Client: What is the target, and where does the binder sit?

Consultant: The target is CinA protein, possibly a single domain of it. An antibody Fv is modelled against a mostly helical site that mixes hydrophobic and charged side chains. Every verdict on binding is a prediction from scoring a modelled interface, so structures and outcomes alike are computed rather than measured.

Client: Here is the target: MISKKKITISVAESCTGGLLGAAITSVPGSSEYFFGGVVTYSNDSKENILKVQKSSMMMNGAVSKETAESMASGVRELFGTDIAISITGIAGPGGGTDVKPVGLVWMGVSTKDGNFAKKFNFKGNRDKIRSSAVDSALRLLIETINDLG

And the starting design: VH: DVQLQESGPSLVKPSQTLSLTCSVTGDDQSPGSKSWIRKFPGNRLEYMGYVKHNGKSYYNPSLKSRISITRDTSKNQYYLDLNSVTTEDTATYYCANYFFEYWGQGTLVTVSA VL: DIVLTQSPATLSVTPGNSVSLSCRASQSTILIIHWYQQKSHESPRLLIKFTALRDSGIPSRFSGSGSGTDFTLSINSVETEDFGMYFCQQIFGRPWTFGGGTKLEIK

Computed backbone of the complex, before any changes:
Amino acid sequence: MISKKKITISVAESCTGGLLGAAITSVPGSSEYFFGGVVTYSNDSKENILKVQKSSMMMNGAVSKETAESMASGVRELFGTDIAISITGIAGPGGGTDVKPVGLVWMGVSTKDGNFAKKFNFKGNRDKIRSSAVDSALRLLIETINDLG
Amino acid sequence: DVQLQESGPSLVKPSQTLSLTCSVTGDDQSPGSKSWIRKFPGNRLEYMGYVKHNGKSYYNPSLKSRISITRDTSKNQYYLDLNSVTTEDTATYYCANYFFEYWGQGTLVTVSA
Amino acid sequence: DIVLTQSPATLSVTPGNSVSLSCRASQSTILIIHWYQQKSHESPRLLIKFTALRDSGIPSRFSGSGSGTDFTLSINSVETEDFGMYFCQQIFGRPWTFGGGTKLEIK
């Protein structure tokens, strides 16, 4: 019987500051599938580490569908994994606008089948927004795993 | 807060179709996506399937030819149809959010002649 | 289908003591385990999601751990409200499956 191929995962975080990676690694044995991640908290780090185009961030903003997709694609290539999840958003208490309010979070997904992103509007203070983002990213990861296989 | 409530008949005859409705009220964290689960006598739980917000459904292969899960997003209702029931389909039926954070109260359906 | 085997089937414990409930999977892949509590005449209540993360409002005496094929729900200092059935569930491979349950009862 041929064993099912192991699925590998990497992450790119901004507003969550490493909380997604911490949640994944809190499970012993996660090193079998989790290759790692980066915290690209500044726009410069998104460009320099993940190769997110500066022009795209200037046009669309760091918290956008386009940036989330580019972050996911960049980290997937950087770690050479089957799946990558990215998170970029506005955790507050400041930094929001009428168009992009506090609690706006985009999550990118990159797989062999392409890239897409999902938009979230979380409520609560900074801690709640960050923890809700981690929870939703884990759900999105599981959904992606099930869709691939 | 979100509340899920199953409704439908408590008694269904063999060979008939079991039809259940899940009504969702409150602050739903998974709108458009719901799962159905049943618990047999003897505490065995079986995942039946889901419908997702993008309209796609998944059915447990053990039920695939007999099951349909549909929804009406304007009514915020989700429907389970299980065709050609037998006494082996006697169970408590639950609806739940897609990732099981919230469950309905469950409804016991007895299949008996 | 991925089979989850829970053990023991029944666990008798004096309140204040700590217990561990076992869930063993038939396959060794990436397994994401949820844990549920179900008391008599109630619906299941999600306790632990994604193997180790407590759901909102779940007391800190509950914790989850494990990897590969072996997963554990731990309850430190069991309280009288904790008695009931406990189920594990995998959500990695469809169809998503549940374990047979462990009944936690007063000793």

How do we name residues?

Consultant: Numbering is sequential along each chain, not an antibody scheme. HC and LC mark the binder's heavy and light chains; unprefixed residues are the target's.

Client: Round one makes HC E101->D and LC I30->M. What happens?

Consultant: The result is a better predicted binder and becomes the running best. The shorter HC D101 keeps the salt bridge to R139. In CDR-L1, the longer, flexible LC M30 still rests against Y33 and also reaches I7. Either mutation could be responsible.

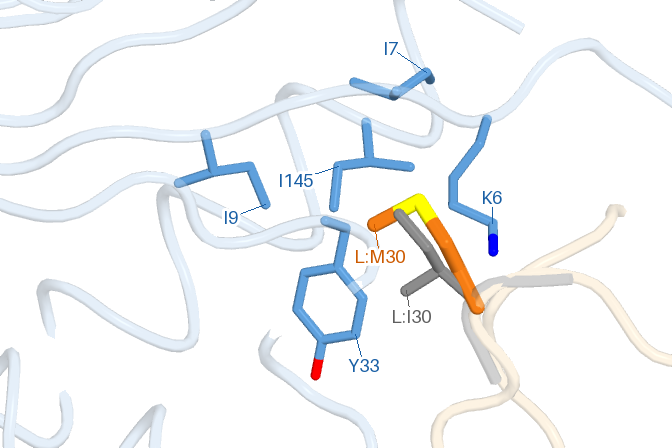
LC I30->M near target I7, I9, Y33 and I145, with the old side chain gray, the new one orange and target residues blue. Only one of the repeated predictions is pictured each time, with dashes for its possible hydrogen bonds; only those that persist from model to model count as bonds in the text.

Client: What about HC D101->N with LC F92->L?

Consultant: That pair is inferior by the score, so it is dropped. Neutral HC N101 loses the salt bridge and packing with R139. LC L92, in CDR-L3, touches I142 as well as I145, but the pose shifts and HC F99 leaves I142. The lost charge is a plausible cause, though not isolated.

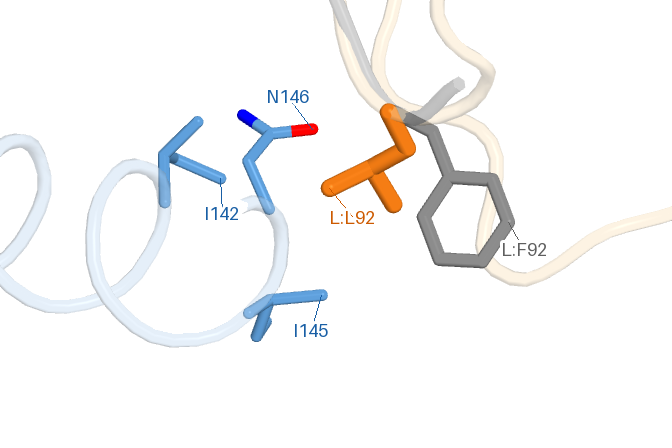
LC F92->L beside target I142, I145 and N146.

Client: And LC K49->H with LC W96->Q?

Consultant: A far poorer predicted binder; the running best stands. Framework position LC 49 trades its salt bridge with D135 for a hydrogen bond and packing. LC Q96 loses the tryptophan's hydrogen bond and packing with N146, and the backbone hydrogen bond between LC I91 and N146 goes too. Two polar anchors appear to suffer at once.

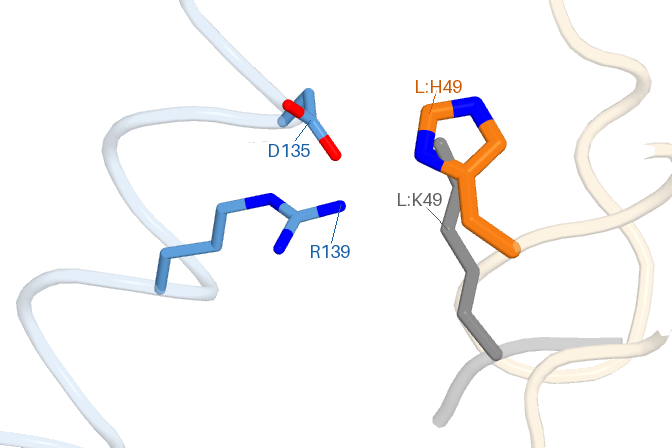
LC K49->H beside target D135 and R139.

Client: Round four brings LC A52->N and LC G93->T.

Consultant: This design is superior by the score, and both mutations carry forward. In CDR-L2, alanine only grazes S26 and V27, whereas LC N52 hydrogen-bonds to S26, although LC T51 loses V27. LC 93 has no stable contact either way. The new bond may explain the gain, but an indirect effect of LC T93 remains possible.

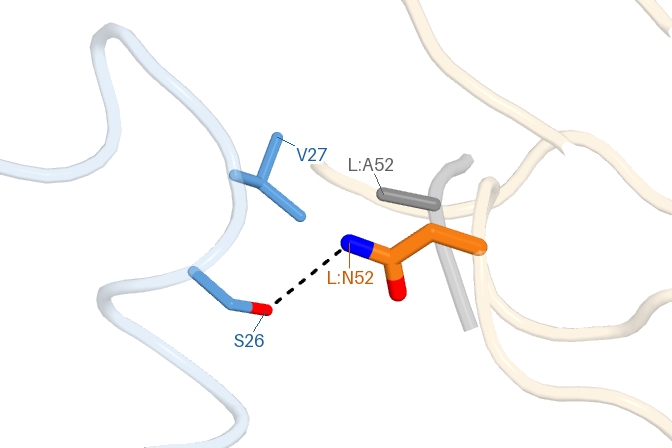
LC A52->N beside target S26 and V27.

Client: How does LC I91->T fare alone?

Consultant: It gives a better predicted binder and is kept. This CDR-L3 position stops packing against I142 but retains its backbone hydrogen bond to N146, while LC T51 regains V27. Those contacts do not clearly explain the improvement.

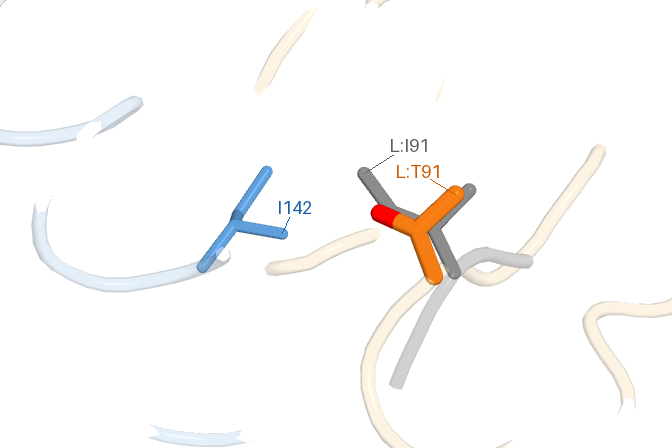
LC I91->T beside target I142.

Client: Next come LC T51->A and LC F92->N.

Consultant: They are far inferior by the score, and neither stays. LC A51 no longer reaches V27. LC F92 lies against K5 and I145, while the smaller, polar asparagine merely brushes I145 and N146. Both mutations remove nonpolar contact, which probably accounts for the drop.

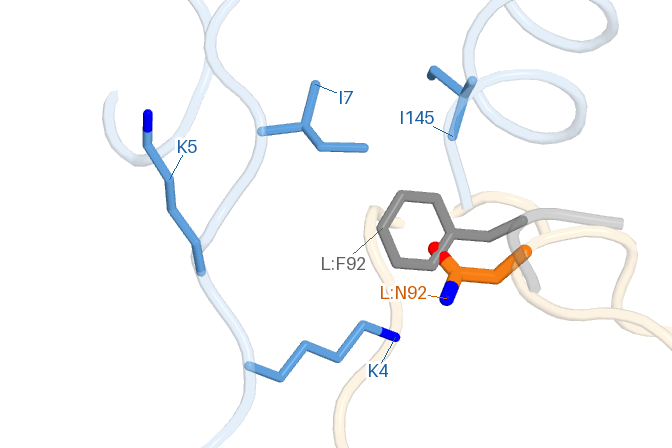
LC F92->N near target K4, K5, I7 and I145.

Client: What of LC F50->L with LC F92->I?

Consultant: The predicted binder is poorer, so both phenylalanines remain. LC L50, in CDR-L2, holds L138 and I142 but loses R139, and LC I92 only skims I145 and N146. Despite some new contacts from LC M30 and LC N52, aliphatic side chains seem unable to replace the broad rings.

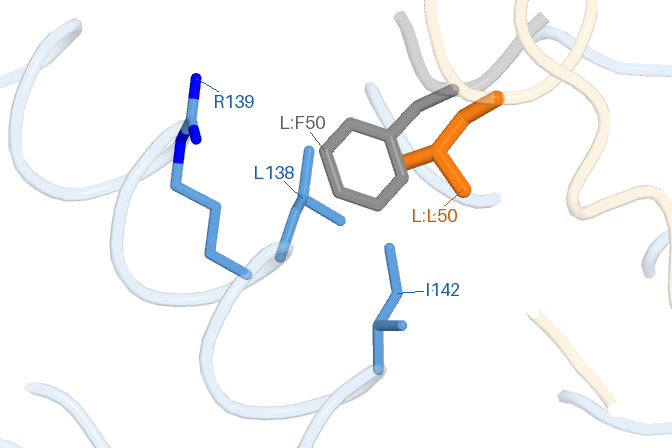
LC F50->L beside target L138, R139 and I142.

Client: Round eight is LC Q27->W.

Consultant: It is about level by the score and is not adopted. Tryptophan in CDR-L1 packs against K4, which glutamine hardly reaches. Leaning on a flexible lysine near the target's terminus apparently adds little.

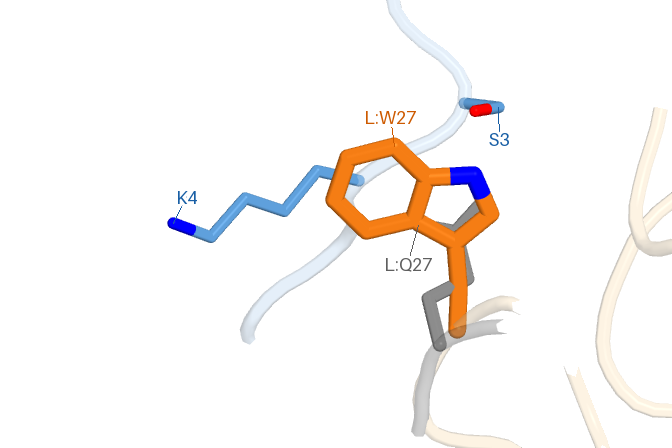
LC Q27->W beside target S3 and K4.

Client: And HC Y98->K together with LC T51->Y?

Consultant: That makes a far poorer predicted binder, which is discarded. In the running best, HC Y98 in CDR-H3 grazes E143 and LC T51 sits against V27. The variant has no reliable pose, so its contacts cannot be read. Tyrosine might crowd V27, but that is conjecture.

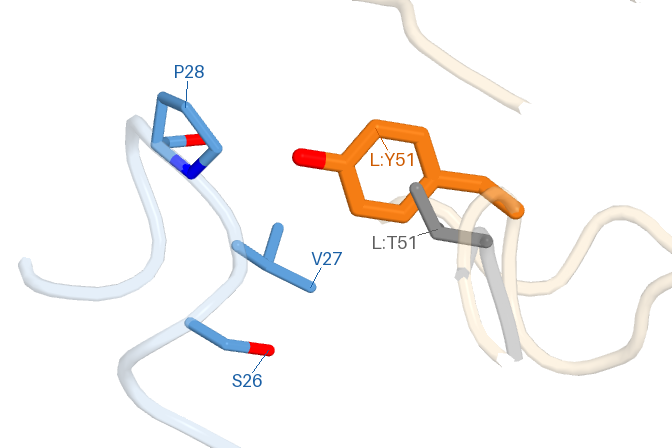
LC T51->Y near target S26, V27 and P28.

Client: What does LC T93->S do?

Consultant: Predicted binding is essentially unchanged, and threonine stays. It has only glancing contact with K5 and N146, and serine only with N146, so the methyl group seems to matter little.

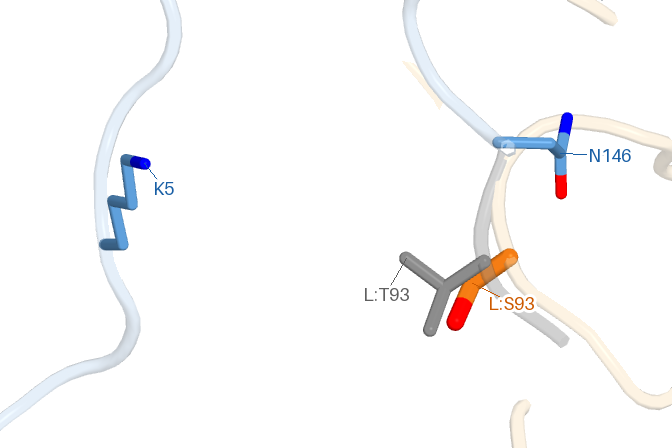
LC T93->S near target K5 and N146.

Client: Round eleven tries HC K52->L.

Consultant: The two are comparable by the score, so the running best keeps lysine. This CDR-H2 position gives up salt bridges to E143 and D147 and simply packs against D147. HC Y50 and HC Y98 gain hydrogen bonds to D147, which may compensate.

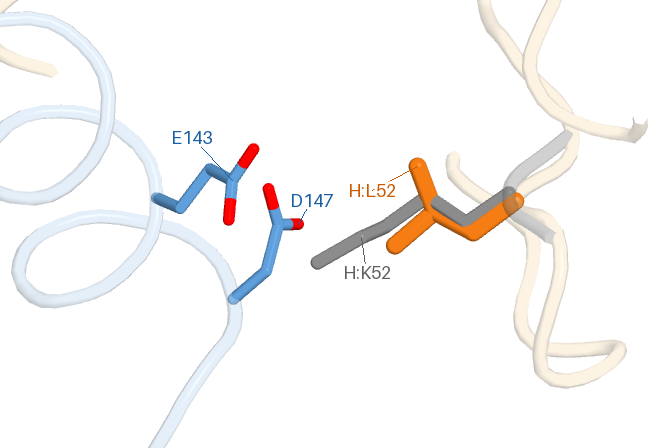
HC K52->L beside target E143 and D147.

Client: How about HC K34->W with LC T51->V?

Consultant: Together they yield a better predicted binder, the new running best. HC 34, in CDR-H1, has no stable target contact before or after. LC V51 still meets V27, with a methyl replacing the hydroxyl, which should suit that nonpolar neighbour. LC L31 moves from V27 to I24, and HC K52 loses its bridge to E143. The credit cannot be divided, since tryptophan could act indirectly.

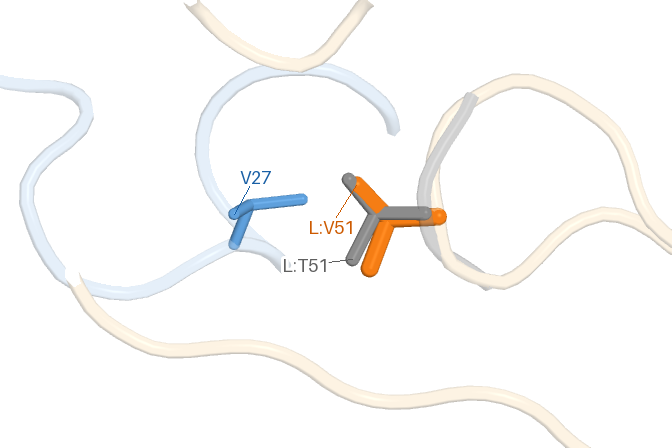
LC T51->V beside target V27.

Client: Then LC K49->R with LC F92->L?

Consultant: By the score it is inferior, and it is set aside. LC R49 keeps the D135 salt bridge and now packs against R139, still a like charge. LC L92 retains I145, though LC M30 loses it and HC F99 loses E143. Charge repulsion or the missing ring could contribute; the contacts do not settle it.

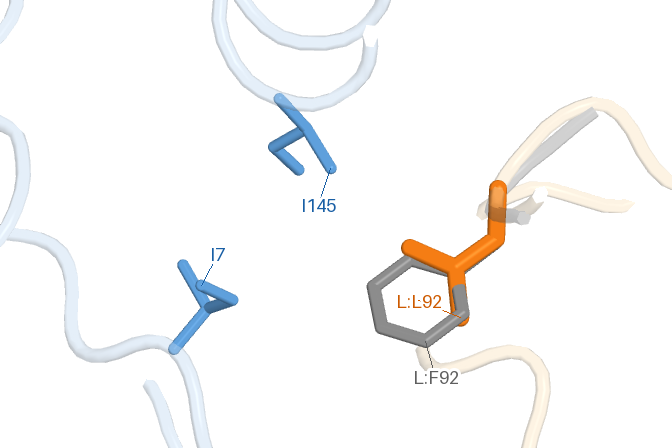
LC F92->L near target I7 and I145.

Client: And HC F99->V with LC K49->N?

Consultant: This is a far poorer predicted binder and is not kept. In CDR-H3, HC F99 spans R139, I142 and E143, whereas valine reaches only R139. LC N49 replaces the D135 salt bridge with a hydrogen bond, and LC M30 slips off I9 and I145 onto I7. Reduced packing and the lost charge pair may both hurt.

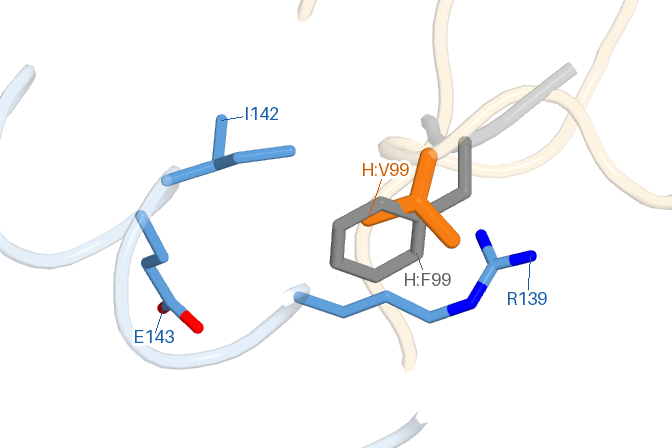
HC F99->V beside target R139, I142 and E143.

Client: Which design is best overall?

Consultant: The one from round twelve, a far better predicted binder than the start, with a confidently modelled interface. It carries HC K34->W, HC E101->D, LC I30->M, LC T51->V, LC A52->N, LC I91->T and LC G93->T.

Its sequence is: VH: DVQLQESGPSLVKPSQTLSLTCSVTGDDQSPGSWSWIRKFPGNRLEYMGYVKHNGKSYYNPSLKSRISITRDTSKNQYYLDLNSVTTEDTATYYCANYFFDYWGQGTLVTVSA VL: DIVLTQSPATLSVTPGNSVSLSCRASQSTMLIIHWYQQKSHESPRLLIKFVNLRDSGIPSRFSGSGSGTDFTLSINSVETEDFGMYFCQQTFTRPWTFGGGTKLEIK

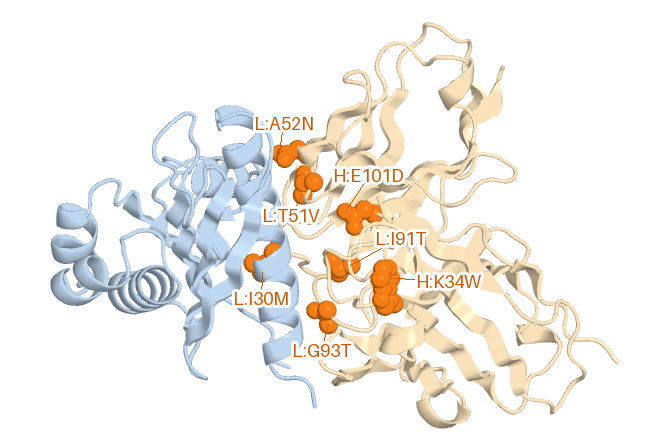
The whole final complex, with the target pale blue, the binder pale orange and side chains that differ from the start as orange spheres.

Client: So what does this target want from a binder?

Consultant: The predictions favor aromatic rings at HC 99, LC 50 and LC 92, covering the helix from L138 to I145. Around them, they favor aspartate at HC 101 facing R139, lysine at LC 49 facing D135, and hydrogen bonds to N146 from LC W96, LC R94 and the LC T91 backbone. On the neighbouring patch, the preferred design has methionine at LC 30 against Y33, a compact valine at LC 51 against V27, and asparagine at LC 52 bonding to S26.

LC 27, LC 93 and HC 52 tolerate the single mutations tried. The predictions argue against shrinking the central rings, neutralizing HC 101 or LC 49, or making LC 51 tiny or bulky. Those warnings all come from paired mutations, so each position's share remains an inference.